Changing an antibody Fv against a DUF4258 domain-containing protein

The target is a DUF4258 domain-containing protein from Propionibacteriaceae.

Target sequence: MKLKLTQAARKHRIGAARIAHVVSTSQPTVGVRPSGEPEYYWIGGDDRGLELEIVGVLVQTDGEPTMLIIHAMPTALRRK

Starting Fv, with heavy chain (HC) and light chain (LC) each numbered sequentially: VH: QVQLKESGPGLVAPSQSLSITCTVSGFSLTSYGVNWVRQPPGKGLEWLGMINKKGETYYNSALKSRLSISKDNSKSQVFLKMNSLHTDDTARYYCARILNMQLYYWGQGTTLTVSS VL: DIQMTQSPASLSASVGETVTITCRASGNIDFYLAWYQQKQGKSPQLLVYYADVLADGVPSRFSGSGSGTQYSLKINSLQPEDFGSYYCQHFYGTPYTFGGGTKLEIK

Predicted starting complex, target first:
Amino acid sequence: MKLKLTQAARKHRIGAARIAHVVSTSQPTVGVRPSGEPEYYWIGGDDRGLELEIVGVLVQTDGEPTMLIIHAMPTALRRK
Amino acid sequence: QVQLKESGPGLVAPSQSLSITCTVSGFSLTSYGVNWVRQPPGKGLEWLGMINKKGETYYNSALKSRLSISKDNSKSQVFLKMNSLHTDDTARYYCARILNMQLYYWGQGTTLTVSS
Amino acid sequence: DIQMTQSPASLSASVGETVTITCRASGNIDFYLAWYQQKQGKSPQLLVYYADVLADGVPSRFSGSGSGTQYSLKINSLQPEDFGSYYCQHFYGTPYTFGGGTKLEIK
Repeated sequence: MKLKLTQAARKHRIGAARIAHVVSTSQPTVGVRPSGEPEYYWIGGDDRGLELEIVGVLVQTDGEPTMLIIHAMPTALRRK
Repeated sequence: QVQLKESGPGLVAPSQSLSITCTVSGFSLTSYGVNWVRQPPGKGLEWLGMINKKGETYYNSALKSRLSISKDNSKSQVFLKMNSLHTDDTARYYCARILNMQLYYWGQGTTLTVSS
Repeated sequence: DIQMTQSPASLSASVGETVTITCRASGNIDFYLAWYQQKQGKSPQLLVYYADVLADGVPSRFSGSGSGTQYSLKINSLQPEDFGSYYCQHFYGTPYTFGGGTKLEIK
């Protein structure tokens, strides 16, 4: 499974390795958009113990499944 | 392979109703929904609505009172009905399905003319 | 509902030039934006999704950018086959509104 980041996912400058760690070590929850397409949500610790929130979607690139990361942010930056 | 094909009456008088059928192949309507889009001659694209795999419908707010979308999963058909037609409803009508969350698979469209 | 304002409505440019088409949303759409190309007499074709991801087979001279309420499609080194109409569409939430379109004519 390839992992690719959009411009939106780079907004908080979370590197791909930290994102991959959360994705590989945490179970996602799944939301379903009105169109029926799933979105995957992770909340979990990265490789240095910082909790991240991550949103991804499955897409096809060159016939290969790709997890497209559309959001990545430290949970500490959520507005309260 | 994924295909969608629209069929409709071609010509309809004002104040009457439109019924267009989208026949799909290469996928199941229990797995994917279908969107409706129209384009008046020489003008832009207008999203009309969709029906998702669960049968839930969503509509363009300006047209909602005149639109109805339904489907028959066993026949692989999606239906667009529009009441109280005006000449402004003259357009090419498309059905489309998503890939990568965007409208990638489009039918060729069918032309509706609303004229006396 | 979120409305998309697309500009310019028409644009004329020469082969080799760079052009930019813009869309403004009436509310935040968080990169949930697609760009389509439509050649005369044909169905629309997807160019860009999630604001900046090129669809498979789309030449690299196309690029998308933007955030929040403002988004752009850039075509570098314009080619004769790029003639046609271009539309943005958001998919942040229903209704999935299109922009008004841009007709690109090649001199």

The structures and binding effects below may be plausible, but all are computed rather than measured.

LC Phe31, in CDR-L1, rests against target Ala8. What does LC F31V do to the starting design?

Result: The mutant ranks higher and becomes the current lead. Val31 contacts target Ile70 instead, and HC Lys53 gains contact with target Gly36. A compact hydrophobic side chain probably fits here more easily than a ring.

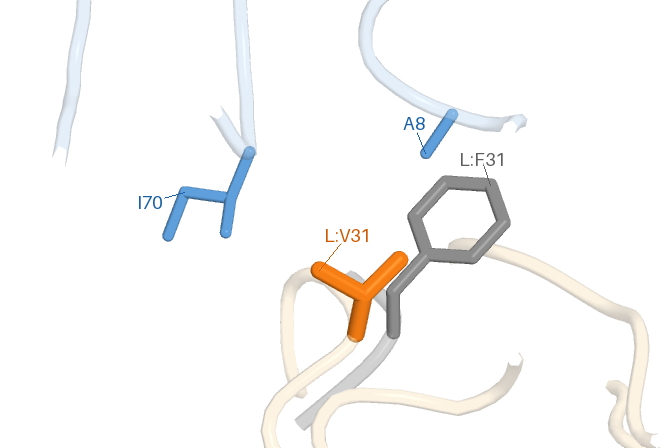
LC F31V near target Ala8 and Ile70, with the old side chain gray, the new one orange and target residues blue. Here and below, any dashes link polar atoms that lie close in one sampled model; the text goes by what most predictions agree on, which may be fewer bonds.

LC Asp56, in CDR-L2, hydrogen-bonds to the backbone of target Asp62 despite their like charges, while LC Gly93, in CDR-L3, grazes target Arg33. How do LC D56Y and G93N fare together?

Result: They are predicted to be harmful. Tyr56 finds no stable contact, and Asn93 stays marginal. HC Asn100 trades a hydrogen bond to target Gln60 for one to Glu37. Removing the repulsion may not repay the lost bond to target Asp62.

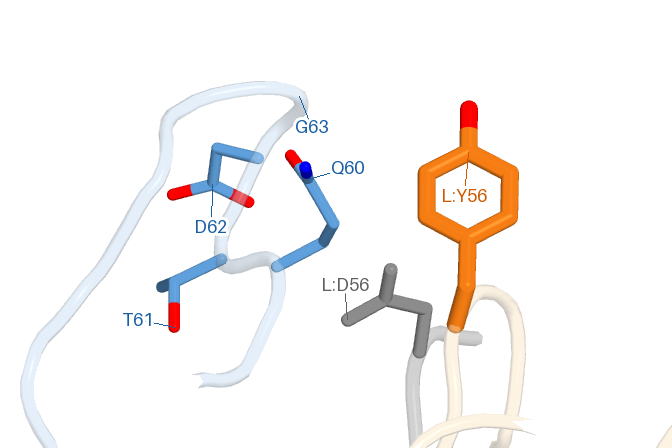
LC D56Y with target Gln60, Thr61, Asp62 and Gly63.

In CDR-L2, LC Tyr50 lies against target Val57, Leu68 and Ile70, and LC Asp52 touches target Thr6 and Gln7, bonding to the latter's backbone. What follows from LC Y50W with D52K?

Result: The mutant scores far below the current lead. The Fv adopts a different pose, with Trp50 against target Gly36, Glu37 and Pro38, and Lys52 without a lasting partner. Either the larger ring or the reversed charge could dislodge the loop.

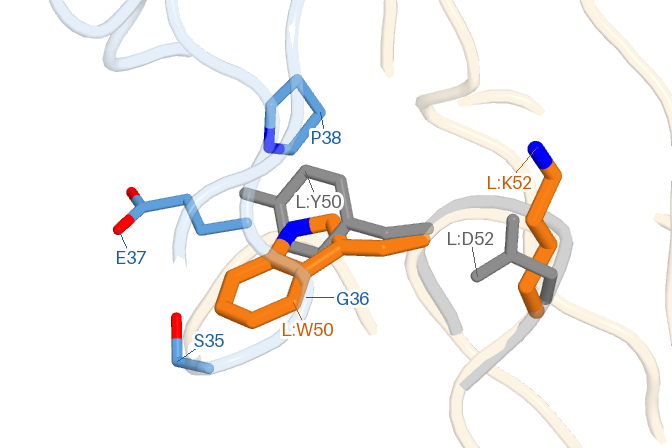
LC Y50W and D52K with target Ser35, Gly36, Glu37 and Pro38, the old binder superimposed on the new pose.

Suppose LC Y50P replaces the ring on that hydrophobic patch, and LC G93S adds a side chain at the fringe of target Arg33. What happens?

Result: The pair is predicted to weaken binding greatly. Pro50 reaches only target Leu68, Ser93 remains peripheral, and CDR-H3 contacts rearrange. Proline is probably too short to cover the patch.

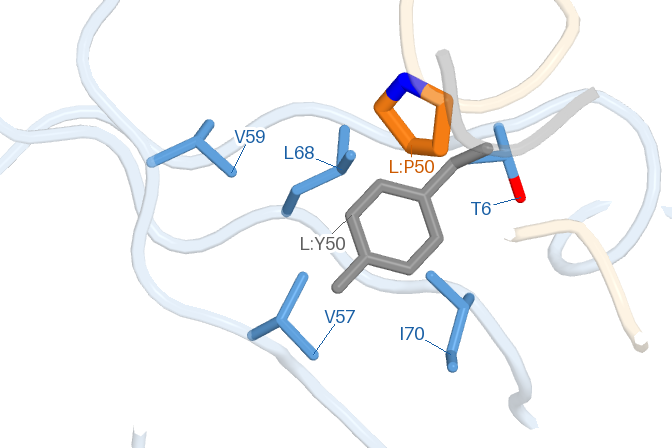
LC Y50P with target Thr6, Val57, Val59, Leu68 and Ile70.

HC Leu99, in CDR-H3, only brushes target Gln60. LC Tyr32, in CDR-L1, hydrogen-bonds to target Glu39 and contacts Ile70. What is the effect of HC L99K with LC Y32F?

Result: This mutant ranks lower. Lys99 adds no real contact. Phe32 sits against target Arg33 and Ile70 but lacks the hydroxyl that bonds to Glu39, a likely part of the cost.

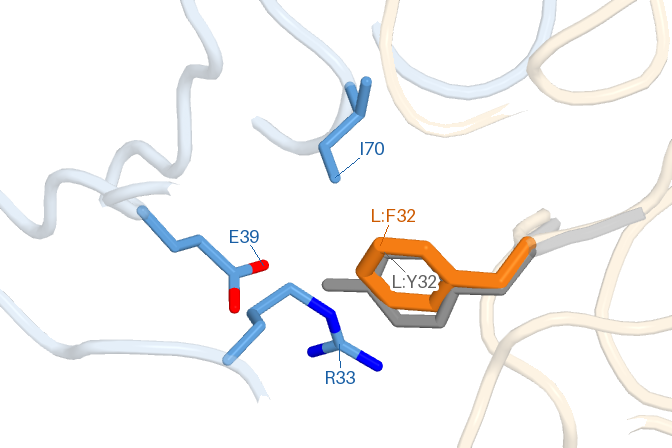
LC Y32F with target Arg33, Glu39 and Ile70.

LC Tyr92, in CDR-L3, uses its backbone to hydrogen-bond to target Arg33. What if LC Y92Q accompanies LC Y50D, at the position facing target Val57, Leu68 and Ile70?

Result: A much weaker binder is expected. No reliable pose emerges, so new contacts cannot be read. Burying a carboxylate against hydrophobic residues is a plausible cause, though Gln92 may contribute.

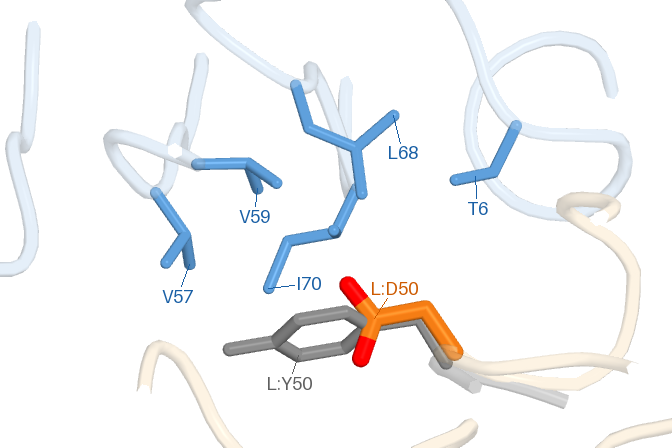
LC Y50D with target Thr6, Val57, Val59, Leu68 and Ile70.

HC Met50, in CDR-H2, nestles against target Pro34 and Ser35. How does HC M50K alone compare?

Result: It is predicted to be very harmful, and the complex has no dependable pose. Lysine resembles methionine in length, but its charge would probably be poorly compensated against these uncharged residues.

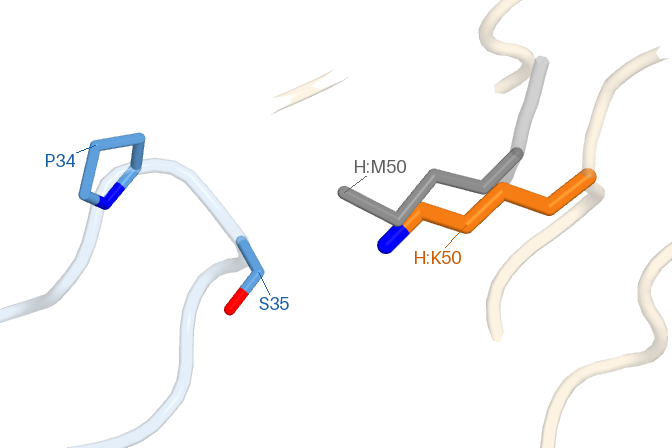
HC M50K with target Pro34 and Ser35.

Also in CDR-H2, HC Asn52 hydrogen-bonds to the backbone of target Pro34 and touches Ser35, while HC Lys53 meets target Gly36. What do HC N52E and K53R bring?

Result: The mutant ranks far lower. Both new side chains make only glancing contact, and LC Thr94 leaves target Pro34. Unlike asparagine, charged glutamate cannot donate a side-chain hydrogen bond, which may explain part of the drop.

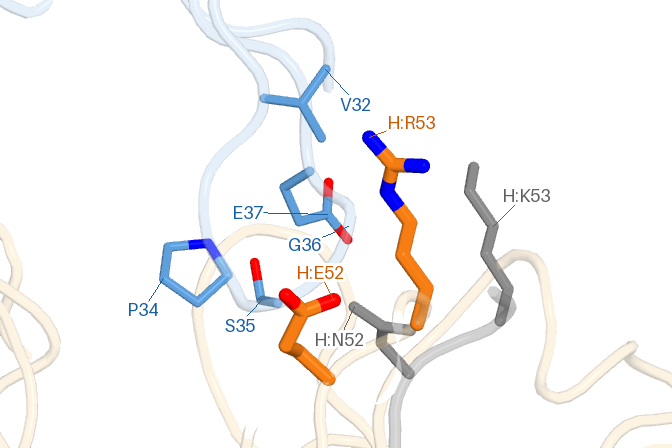
HC N52E and K53R with target Val32, Pro34, Ser35, Gly36 and Glu37.

HC N52T puts a shorter polar residue beside target Pro34. LC F91Y alters a CDR-L3 residue whose backbone bonds to target Arg33. How does this combination score?

Result: It scores far below the current lead. Tyr91 keeps the backbone bond, but Thr52 hardly reaches target Pro34, and neighboring contacts with Pro34 and Gly36 disappear. Threonine may lack asparagine's reach.

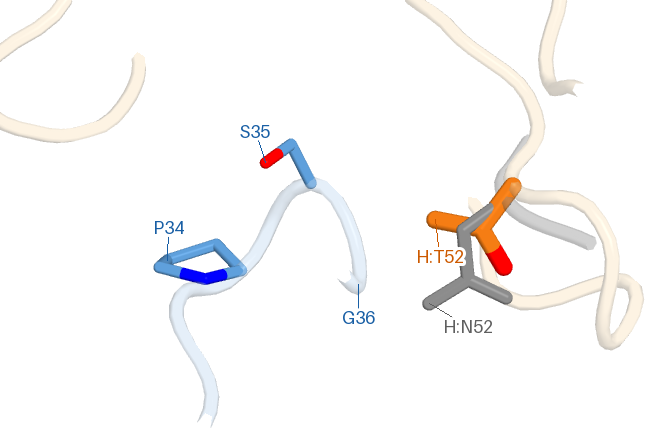
HC N52T with target Pro34, Ser35 and Gly36.

HC Met101, in CDR-H3, contacts target Arg33 and Glu37, and LC Asp52 holds the backbone of target Gln7. What comes of HC M101R with LC D52H?

Result: Binding is predicted to weaken sharply, and no pose can be trusted. Arg101 might repel target Arg33, and His52 might lose the bond to target Gln7, but the two effects cannot be separated.

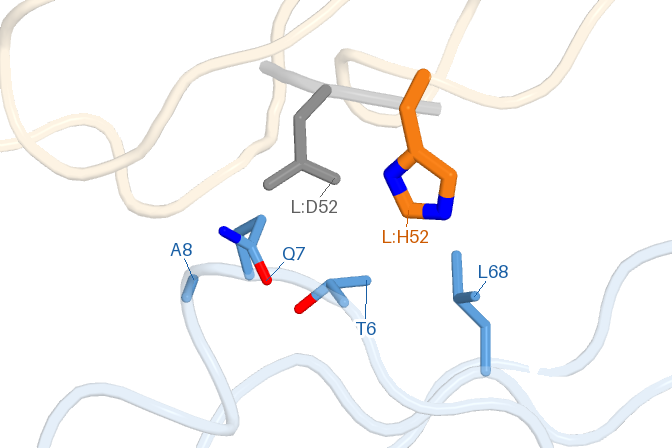
LC D52H with target Thr6, Gln7, Ala8 and Leu68.

HC Met50 and HC Tyr58 both press on target Pro34, with Met50 also reaching Ser35. What about HC M50L with Y58R?

Result: The mutant is expected to be a weaker binder. Leu50 only skims those residues, and Arg58 has no consistent contact. The proline seems to prefer the close nonpolar cover of methionine and an aromatic ring.

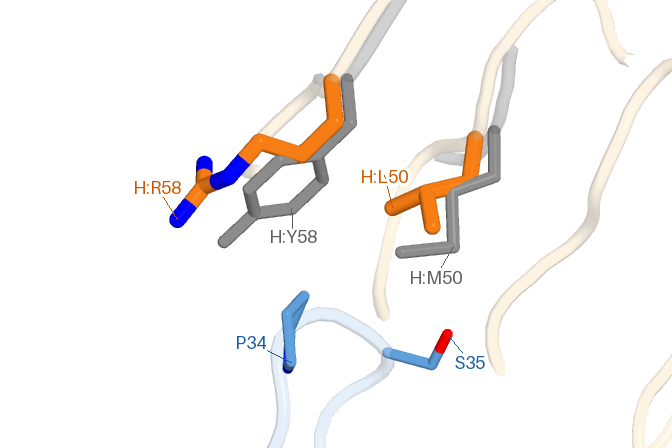
HC M50L and Y58R with target Pro34 and Ser35.

HC Lys54, in CDR-H2, has no regular partner, while LC Asp52 contacts target Thr6 and Gln7. Where do HC K54F and LC D52E leave the design?

Result: The mutant ranks higher and takes over as the current lead. Phe54 lies on target Gly36, and Glu52 preserves the bond to the Gln7 backbone. LC Tyr49 gains a hydrogen bond to target Gln60, and LC Tyr50 exchanges target Ile70 for Val59. Glycine leaves backbone exposed for a ring to cover, which may help, but neither change is tested alone.

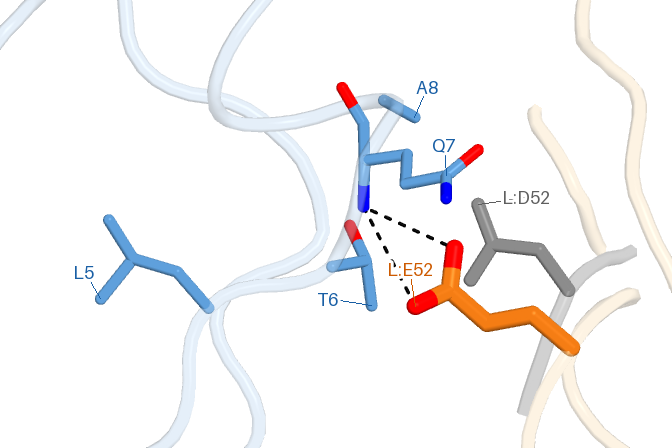
LC D52E with target Leu5, Thr6, Gln7 and Ala8.

In CDR-L3, LC Thr94 lightly touches target Pro34, and LC Tyr96 grazes target Pro34 and Ser35. What is the effect of LC T94W with Y96F?

Result: The changes are predicted to be harmful. Trp94 makes fuller contact with target Pro34, while Phe96 loses its faint contacts. These differences do not clearly explain the decline.

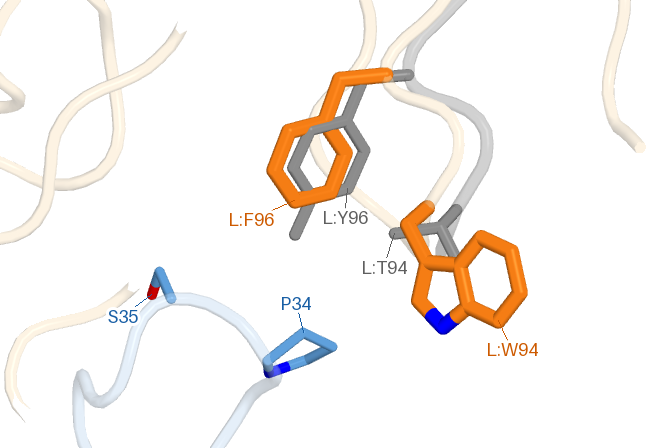
LC T94W and Y96F with target Pro34 and Ser35.

HC Tyr58 covers target Pro34. LC Tyr49, a framework residue, contacts target Val59 and bonds to the Gln60 backbone. How do HC Y58L and LC Y49K perform?

Result: The mutant ranks much lower. Leu58 still meets target Pro34, and Lys49 keeps the bond to Gln60 but loses Val59. The two rings may supply broad surfaces that these replacements cannot match.

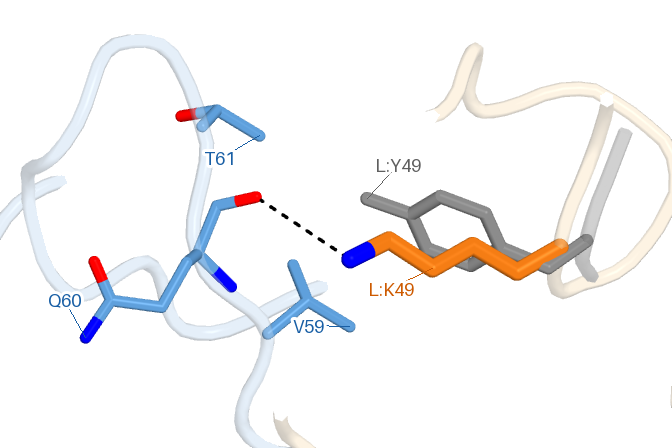
LC Y49K with target Val59, Gln60 and Thr61.

HC Asn100, in CDR-H3, now just brushes target Leu58 and Val59, and LC Glu52 contacts target Thr6 and the Gln7 backbone. What happens with HC N100P and LC E52T?

Result: They are predicted to weaken binding substantially. The pose shifts, both new residues make only faint contact, and hydrogen bonds to target Gln7, Gln60 and Arg33 are lost. Proline may distort CDR-H3, and threonine may be a poor substitute for the carboxylate.

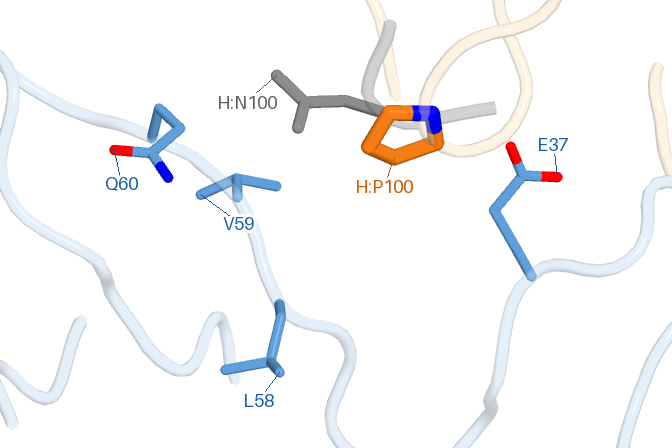
HC N100P with target Glu37, Leu58, Val59 and Gln60.

HC N52Q lengthens the amide that bonds to target Pro34, and HC N100L puts a nonpolar side chain near target Leu58 and Val59. How does the pair compare?

Result: It scores far below the current lead. Gln52 bonds to the backbones of target Pro34 and Ser35, and the Leu100 backbone bonds to target Glu37. However, HC Met50 loses target Ser35, HC Lys53 loses Gly36, and LC Phe91 loses Arg33. The new bonds may come at the expense of the surrounding fit.

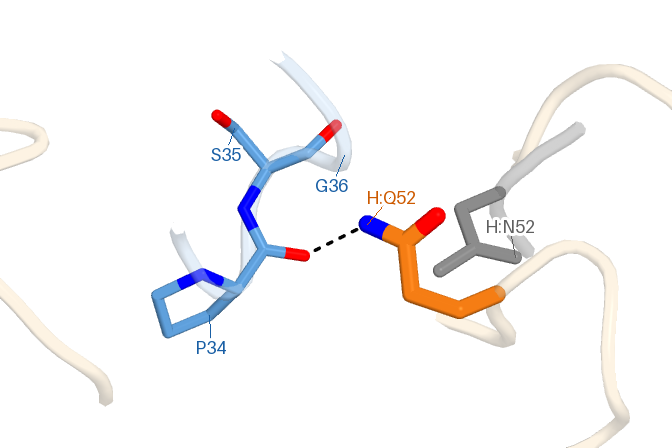
HC N52Q with target Pro34, Ser35 and Gly36.

In the current lead, LC Tyr50 spans target Val57, Val59 and Leu68. What does LC Y50N do on its own?

Result: A weaker binder is expected. Asn50 retains only target Leu68, and new CDR-H3 contacts with target Ser35, Glu37 and Val57 do not compensate. This single change supports the inference that the patch favors tyrosine's broad ring.

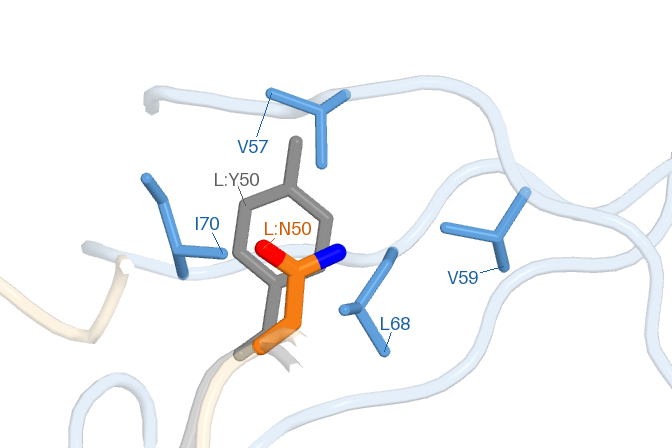
LC Y50N with target Val57, Val59, Leu68 and Ile70.

HC Met101 now contacts target Glu37, and the backbone of LC Phe91 bonds to target Arg33. What follows from HC M101D with LC F91N?

Result: The pair is predicted to strengthen binding and gives the new current lead. Asp101 forms a salt bridge with target Arg33 and a hydrogen bond to Ser35, while still touching Glu37. Asn91 keeps the backbone bond, though LC Tyr49 loses its bond to target Gln60. Charge pairing is a likely benefit, but Asn91 may share the credit.

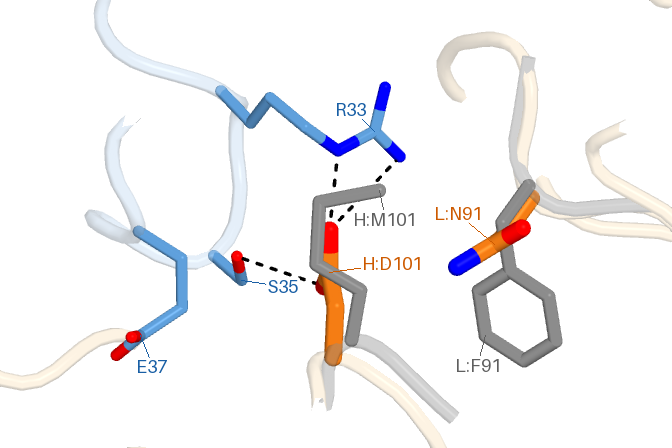
HC M101D and LC F91N with target Arg33, Ser35 and Glu37.

This mutant is the best overall. It carries HC K54F and M101D and LC F31V, D52E and F91N, ranks far higher than the start, and has a confidently predicted interface.

Final sequences: VH: QVQLKESGPGLVAPSQSLSITCTVSGFSLTSYGVNWVRQPPGKGLEWLGMINKFGETYYNSALKSRLSISKDNSKSQVFLKMNSLHTDDTARYYCARILNDQLYYWGQGTTLTVSS VL: DIQMTQSPASLSASVGETVTITCRASGNIDVYLAWYQQKQGKSPQLLVYYAEVLADGVPSRFSGSGSGTQYSLKINSLQPEDFGSYYCQHNYGTPYTFGGGTKLEIK

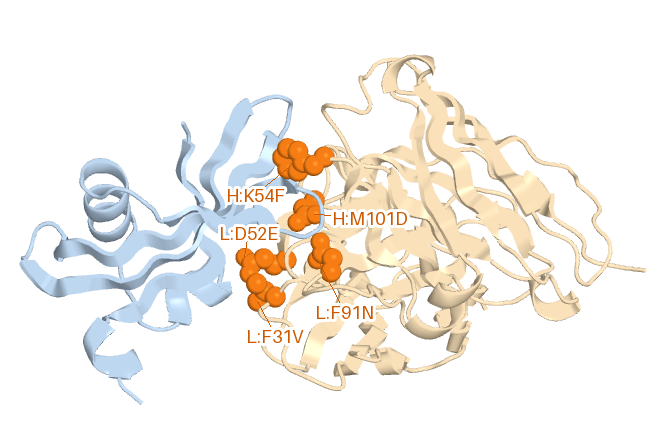
The final complex, with the target pale blue, the binder pale orange and side chains that differ from the start as orange spheres.

The predictions favor a close fit around target Arg33 to Glu37. HC Met50 and Tyr58 give nonpolar cover to target Pro34, and HC Asn52 bonds to its backbone with an amide that no tested replacement matches. Target Arg33 pairs with acidic HC Asp101 and the backbones of LC Asn91 and Tyr92. Aromatic HC Phe54 covers target Gly36, and basic HC Lys53 forms a salt bridge with target Glu37.

On the hydrophobic patch of target Val57, Leu68 and Ile70, the predictions favor LC Tyr50, flanked by the small nonpolar LC Val31 and Val53. Around it, they favor hydrogen-bonding groups: LC Tyr32 for target Glu39, an acid at LC position 52 for the target Gln7 backbone, LC Asp56 for the target Asp62 backbone, and HC Asn100 for the target Gln60 backbone.

They disfavor lysine at HC position 50 and asparagine at LC position 50, each tested alone. With less certainty, because the changes come in pairs, they also disfavor other replacements of LC Tyr50, replacing HC Asn52 or Asn100, positive charge at HC position 101, and losing the rings of HC Tyr58 or LC Tyr49.